How does a binder grip a surface where oily aromatic rings lie among histidines and acidic side chains? Covering the rings keeps water off them, but burying a polar group without a partner has a cost. That is the problem posed by this site on a putative inactive receptor kinase from Triticinae.

Target sequence: MADDTKSLILFLLLSSSSLCFGSESDILCLRSLQQSVIDPNSVLKSSWIFEYPREGYICPFIGVECWHPNENRVLSVHLHNLGLQGTFPQGLQHCSSMTHLDLSNNNFSGPIPDISWLNPYLTYLDLSYNNFSGEIPESIVNLEYLNVLNLQHN

Starting nanobody: QVQLQESGGGLVQPGGSLRLSCAASGDISSFDIVGWYRQAPGHQRELVAVKINERGTDYTESVKGRFTISRDNARKMVYLQMNSLKPEDTAVYYCNAIKYVYVGGDPRAEHYWGQGTQVTVSS

Here is the predicted structure of the unmutated complex.
Amino acid sequence: MADDTKSLILFLLLSSSSLCFGSESDILCLRSLQQSVIDPNSVLKSSWIFEYPREGYICPFIGVECWHPNENRVLSVHLHNLGLQGTFPQGLQHCSSMTHLDLSNNNFSGPIPDISWLNPYLTYLDLSYNNFSGEIPESIVNLEYLNVLNLQHN
Amino acid sequence: QVQLQESGGGLVQPGGSLRLSCAASGDISSFDIVGWYRQAPGHQRELVAVKINERGTDYTESVKGRFTISRDNARKMVYLQMNSLKPEDTAVYYCNAIKYVYVGGDPRAEHYWGQGTQVTVSS
């Protein structure tokens, strides 16, 4: 209840085209990811500009692929070898249509969290060549469509 | 290289049914995602239905319960069964496929589109 006002303000900024709000979850996903990672090379800061939202504006973002270039629906996030740091970006839970996630060859650390609430359509997960620690979460078996899982060198 | 060709469009009365077919001219056994988009005059192309691998399906809200996507890998075909058609379903329907390829170890989505087939629902 306490955060309803903040959600309402964001909703009002997008309300002029209400049928477009089907993709606001994916925009929140990318905004939250950018805010939570440590980006020493300013790769995301320079590419992921949210100031003037329009249909498809996230699709040219570095590492982002959309289902179609005219919609804000994330198909893939590929942030390979960008010098990113921090813990696992929890904002990825909001990428409801994402099928591919690649965070490989960065400097992420800490545990891999329970990822059962990641997009159920996830087919590719690469977290290799980072500094993740701890046990592989049991919830990973619940990603029914997963074809590729790379966790080596952590 | 790979080409997608839609068929099965036409004129139908409201409440009627059509089945769209999408044939591939090359090897599609490696397609990771198949789908259907539609575009009405003066509108942007919108996602209608998608099938991920052999099991995952999703639909845009306005067609849930009326449309069914299916895939026949042996025949290199993708289908869209459209039931209880409404005038607002009038559009050009496009078959879409996505294949992930690896360039230098990085997965890249290759997008394939058909030429489209017209569906007109009118009384």

All structures and binding outcomes here are computed, not measured. Residues are numbered sequentially along each chain rather than by an antibody scheme, and every swap is in the binder.

## Variant 1

Is the variant with Gly56 to Leu and Pro107 to Leu predicted to bind worse than the starting design? No, better, and it becomes the running best. In CDR2, Gly56 only grazes target Tyr145, whereas leucine lies against both Tyr121 and Tyr145. In CDR3, Leu107 keeps proline's contacts with target His78 and Tyr124 but loses His100. Covering tyrosine rings plausibly helps, though neither swap is tested alone.

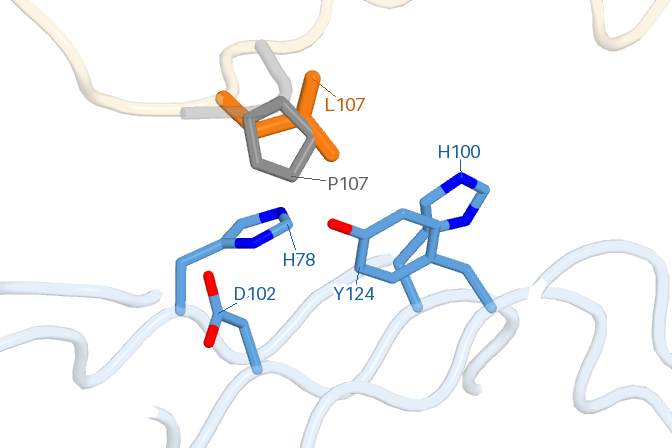
Pro107 to Leu near target His78, His100 and Tyr124, with the old side chain gray, the new one orange and target residues blue. Each close-up shows one of several predicted models, with close polar atoms joined by dashes; the description keeps to bonds found in a majority of the models.

## Variant 2

If the running best acquires Leu107 to Gln, which way is binding expected to move? Downward. Glutamine still touches target His78 but leaves Tyr124, suggesting that a polar amide covers this ring less well than a hydrocarbon does. Leu107 stays.

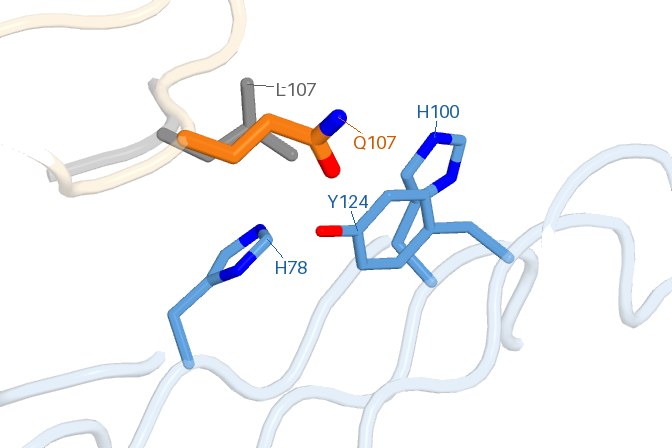
Leu107 to Gln near target His78, His100 and Tyr124.

## Variant 3

With Asp58 to Trp, is predicted binding better, worse or the same? Better, so the swap is carried forward. This CDR2 aspartate hydrogen-bonds to target Tyr121. Tryptophan gives up that bond but packs against both Tyr121 and Phe21, and the broader nonpolar contact probably outweighs the loss.

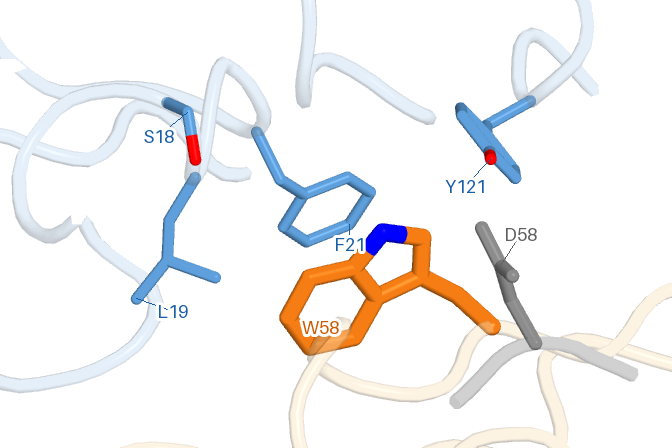
Asp58 to Trp near target Phe21 and Tyr121.

## Variant 4

True or false: Tyr100 to Phe leaves predicted binding about equal to that of the running best? True, and the swap is not kept. Removing the hydroxyl from this CDR3 ring ends hydrogen bonds to target Ser76 and His100, but phenylalanine rests on Leu75 and His100. Those bonds appear dispensable when the ring remains.

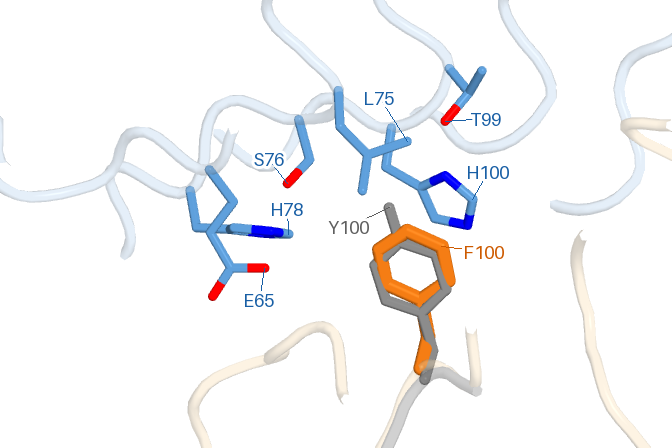
Tyr100 to Phe near target Leu75, Ser76 and His100.

## Variant 5

Would Ile33 to Gln, Trp58 to Met and Arg108 to His make modelled binding better or worse? Far worse. In CDR1, Ile33 sits against target Trp67, which glutamine only brushes. Met58 holds neither of tryptophan's partners, target Phe21 and Tyr121, while position 108 skims target Glu65 before and after. Lost packing on aromatic rings is the likely cause, but the swaps cannot be separated.

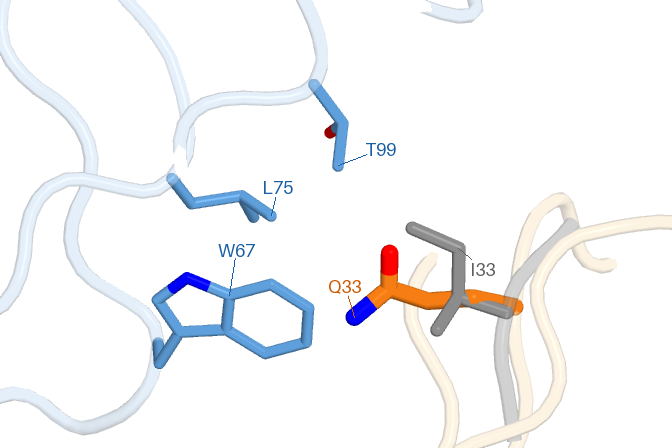
Ile33 to Gln near target Trp67, Leu75 and Thr99.

## Variant 6

Is the variant with Val50 to Leu, Leu56 to Phe and Leu107 to Val predicted to bind more strongly? No, far more weakly, with no reliable placement on the target. The original side chains cover target Trp67, the Tyr121 and Tyr145 pair, and His78 and Tyr124, respectively. All three replacements are nonpolar, so shape may matter as well as oiliness.

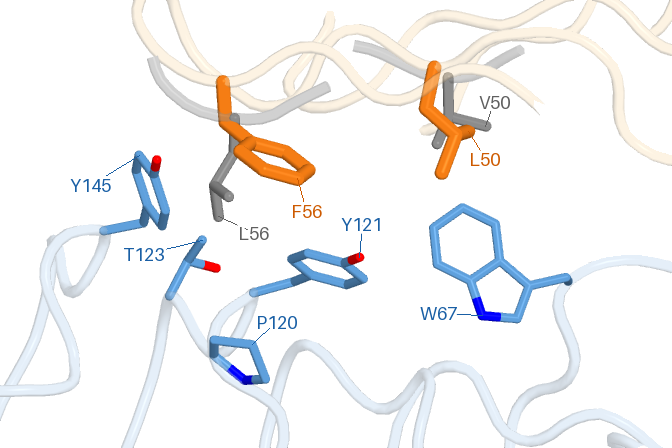
Leu56 to Phe and Val50 to Leu near target Trp67, Tyr121 and Tyr145.

## Variant 7

Is binding expected to be worse with Ile52 to Phe, Tyr102 to Phe and His111 to Phe? Yes, far worse. Phe52 keeps isoleucine's contacts with target Trp67, Thr99 and Tyr121 and adds Phe21. Phe102 loses a faint touch on target Tyr124. Phe111 stays on target Trp67 and reaches Leu75, but lacks histidine's hydrogen bond to the Cys66 backbone. These contacts do not explain so large a drop.

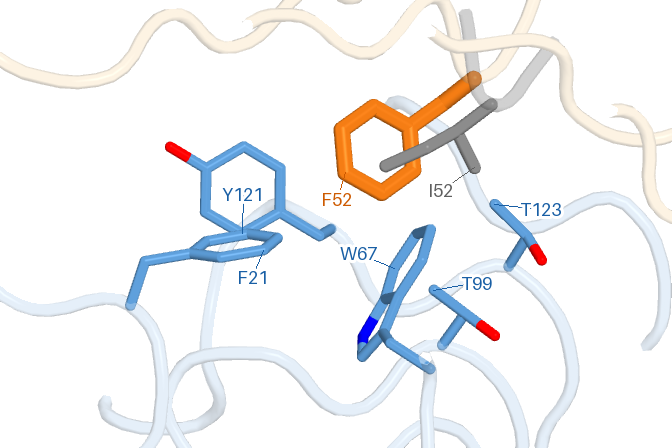
Ile52 to Phe near target Phe21, Trp67, Thr99 and Tyr121.

## Variant 8

Suppose the running best takes on Leu56 to Glu and His111 to Tyr: where does predicted binding go? Sharply downward, and the binder's position becomes uncertain. Glutamate puts a charge where leucine covers target Tyr121 and Tyr145, and tyrosine enlarges the side chain beside target Cys66 and Trp67. Either could be responsible.

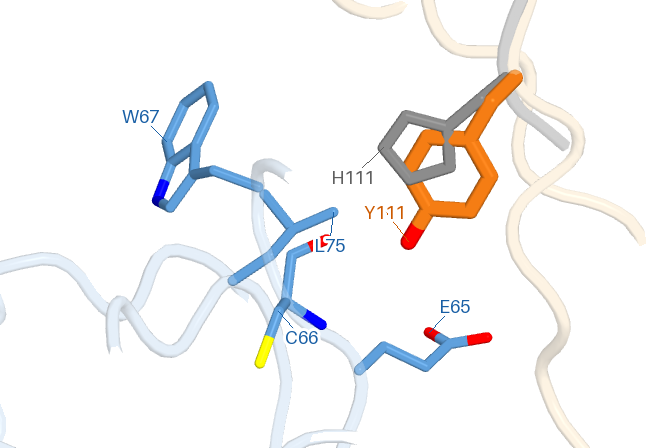
His111 to Tyr, laid onto the earlier design's pose, near target Cys66, Trp67 and Leu75.

## Variant 9

Is the variant with Ile33 to Leu and Tyr100 to Lys predicted to be better, worse or the same? Far worse, with no trustworthy docking arrangement. Leucine moves the branch point of the side chain that meets target Trp67, and lysine replaces the ring on target His100 with a flexible, charged chain. Both are plausible causes.

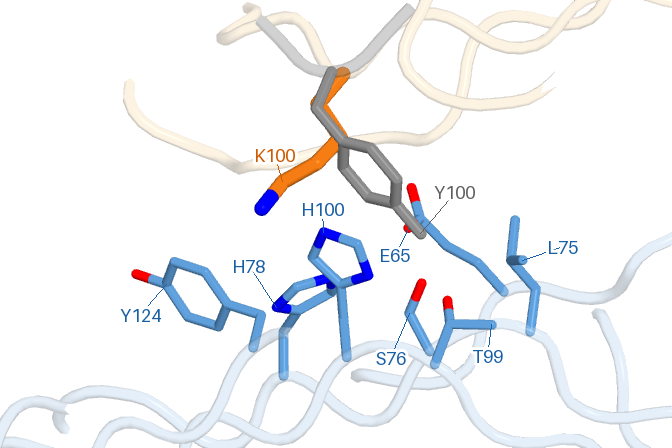
Tyr100 to Lys, laid onto the earlier design's pose, near target Leu75, Ser76 and His100.

## Variant 10

Asp106 to Thr leaves computed binding about where it is: true or false? True, so the running best stands. This CDR3 aspartate just reaches target His80, and threonine lightly touches His80 and Asp102. Removing a negative charge near an acid might be expected to help, but such glancing contacts seem to count for little.

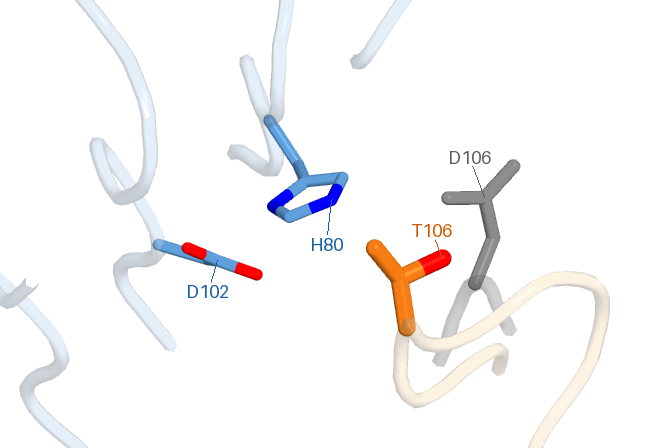
Asp106 to Thr near target His80 and Asp102.

## Variant 11

Would Leu56 to Ser, Tyr100 to Phe and Tyr102 to Phe be expected to bind better or worse than the running best? Neither; about the same, and none is kept. Serine retains target Tyr145 but lets go of Tyr121. Phe100 trades hydrogen bonds for packing across target Leu75, Ser76 and His100, while position 102 remains marginal to target Tyr124. Leucine at 56 thus appears replaceable, at least in this combination.

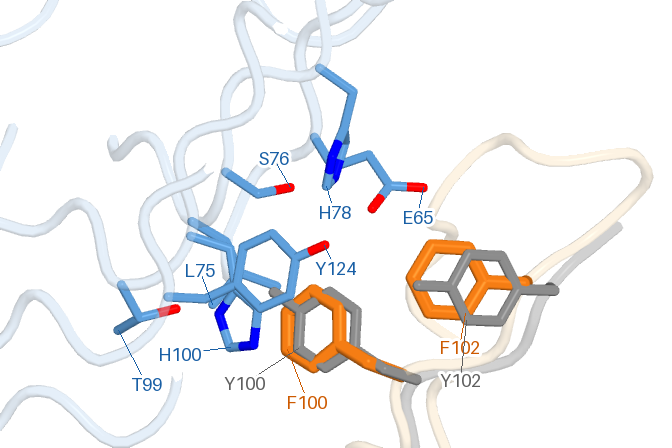
Tyr100 to Phe and Tyr102 to Phe near target Leu75, Ser76, His100 and Tyr124.

## Variant 12

Is the Ile33 to Arg variant predicted to bind more strongly? No, far more weakly, and no dependable binding geometry emerges. This lone swap puts a long, charged side chain where a compact hydrocarbon meets target Trp67. Arginine can stack on tryptophan, but its size or charge apparently does not suit this spot.

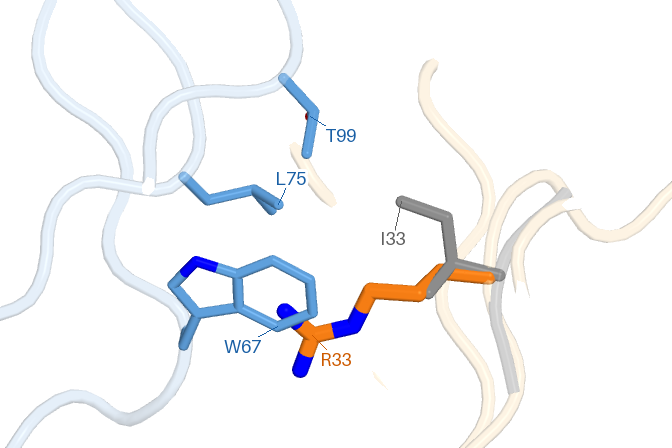
Ile33 to Arg, laid onto the earlier design's pose, near target Trp67, Leu75 and Thr99.

## Variant 13

Is modelled binding worse with Tyr100 to Phe, Tyr102 to Pro and Asp106 to Thr? No, it is better, and all three enter the running best. Phe100 rests on target Leu75 and His100, and Pro102 makes no lasting contact. Thr106 now packs against target His78 and His80 and hydrogen-bonds to Asp102. Binder Leu107 leaves target His78, while binder Arg108 bonds to it and forms a salt bridge with target Glu65.

The swaps at 100 and 106 each change little alone. Proline restricts the backbone and may reshape CDR3, but it is never tested singly, so the gain belongs to the combination.

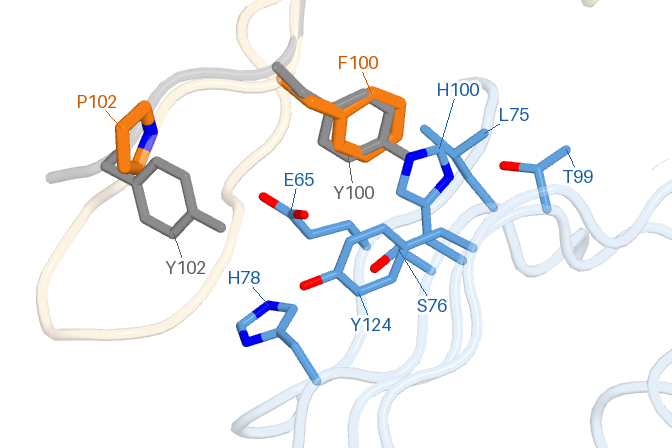
Tyr100 to Phe and Tyr102 to Pro near target Leu75, His78, His100 and Tyr124.

## Variant 14

If Leu56 to Ala and Leu107 to Phe are added, which way should predicted binding move? Probably nowhere, and both leucines stay. Alanine keeps target Tyr145 but loses Tyr121, while Phe107 spreads from target Tyr124 onto Ser76, His78, His100 and Asp102. A loss and a gain may cancel, or both may be small.

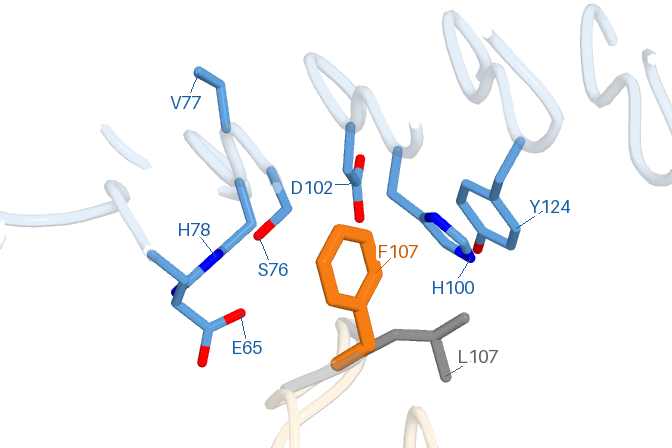
Leu107 to Phe near target Ser76, His78, His100, Asp102 and Tyr124.

## Variant 15

With Ile33 to Asp and Gly105 to Arg, is expected binding better, worse or the same? Worse. Aspartate still meets target Trp67, but presses a charge against its ring. Arg105 settles on target His80, which glycine hardly reaches, and neighboring binder Thr106 loses its hydrogen bond to target Asp102. Either swap could account for the decline.

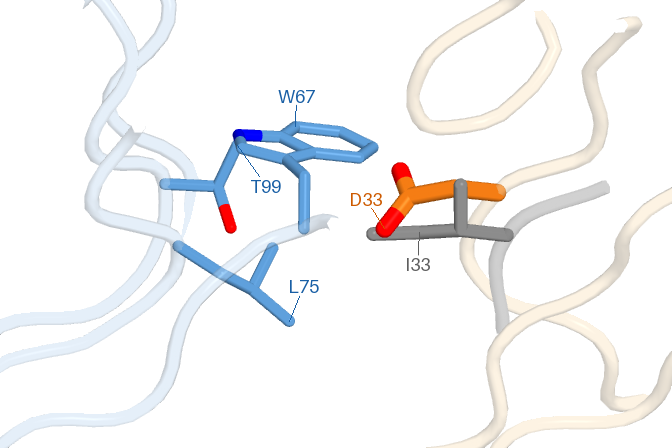
Ile33 to Asp near target Trp67, Leu75 and Thr99.

## Variant 16

True or false: the His111 to Tyr variant and the running best are predicted to bind about equally? True, and histidine stays. Tyrosine exchanges packing on target Trp67 for contact with Leu75 and a hydrogen bond to the Cys66 backbone. This tolerance points toward Glu56 as the trouble in variant 8, although CDR3 has changed since then.

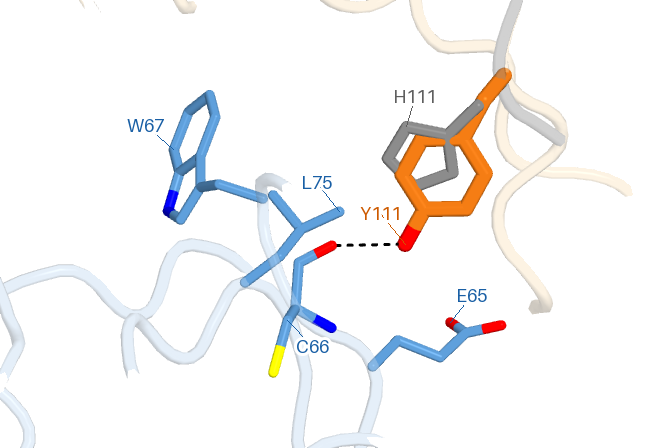
His111 to Tyr near target Cys66, Trp67 and Leu75.

## What this target wants

The overall best is variant 13, which has a confidently modelled interface and is predicted to bind far better than the start. It carries Gly56 to Leu, Asp58 to Trp, Tyr100 to Phe, Tyr102 to Pro, Asp106 to Thr and Pro107 to Leu.

Final sequence: QVQLQESGGGLVQPGGSLRLSCAASGDISSFDIVGWYRQAPGHQRELVAVKINERLTWYTESVKGRFTISRDNARKMVYLQMNSLKPEDTAVYYCNAIKFVPVGGTLRAEHYWGQGTQVTVSS

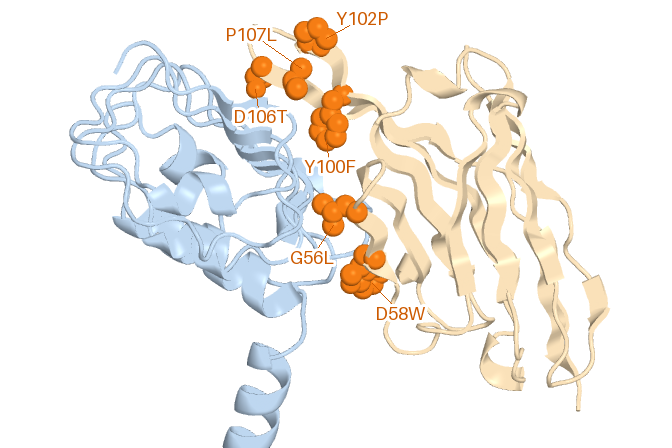
The final complex, with the target pale blue, the binder pale orange and side chains that differ from the start as orange spheres.

The predictions favor nonpolar cover for the target's aromatic rings. Binder Ile33, Val50, Ile52 and Ile98 gather around target Trp67, while binder Trp58 and Leu56 cover target Tyr121, with Leu56 also on Tyr145. Smaller residues at 56 are tolerated in the combinations tried.

In CDR3, the predictions favor a ring at 100, with or without a hydroxyl, and leucine or possibly phenylalanine at 107 against target Tyr124. Alongside Phe100 and Pro102, binder Thr106 and Arg108 supply polar partners for target Asp102, His78 and Glu65.

The clearest things to avoid are arginine at 33, glutamine at 107 and a return to aspartate at 58. Every variant that replaces Ile33 is predicted to bind worse. Charge at 56 or 100 and extra bulk at 50 or 52 are also suspect, though tested only alongside other swaps.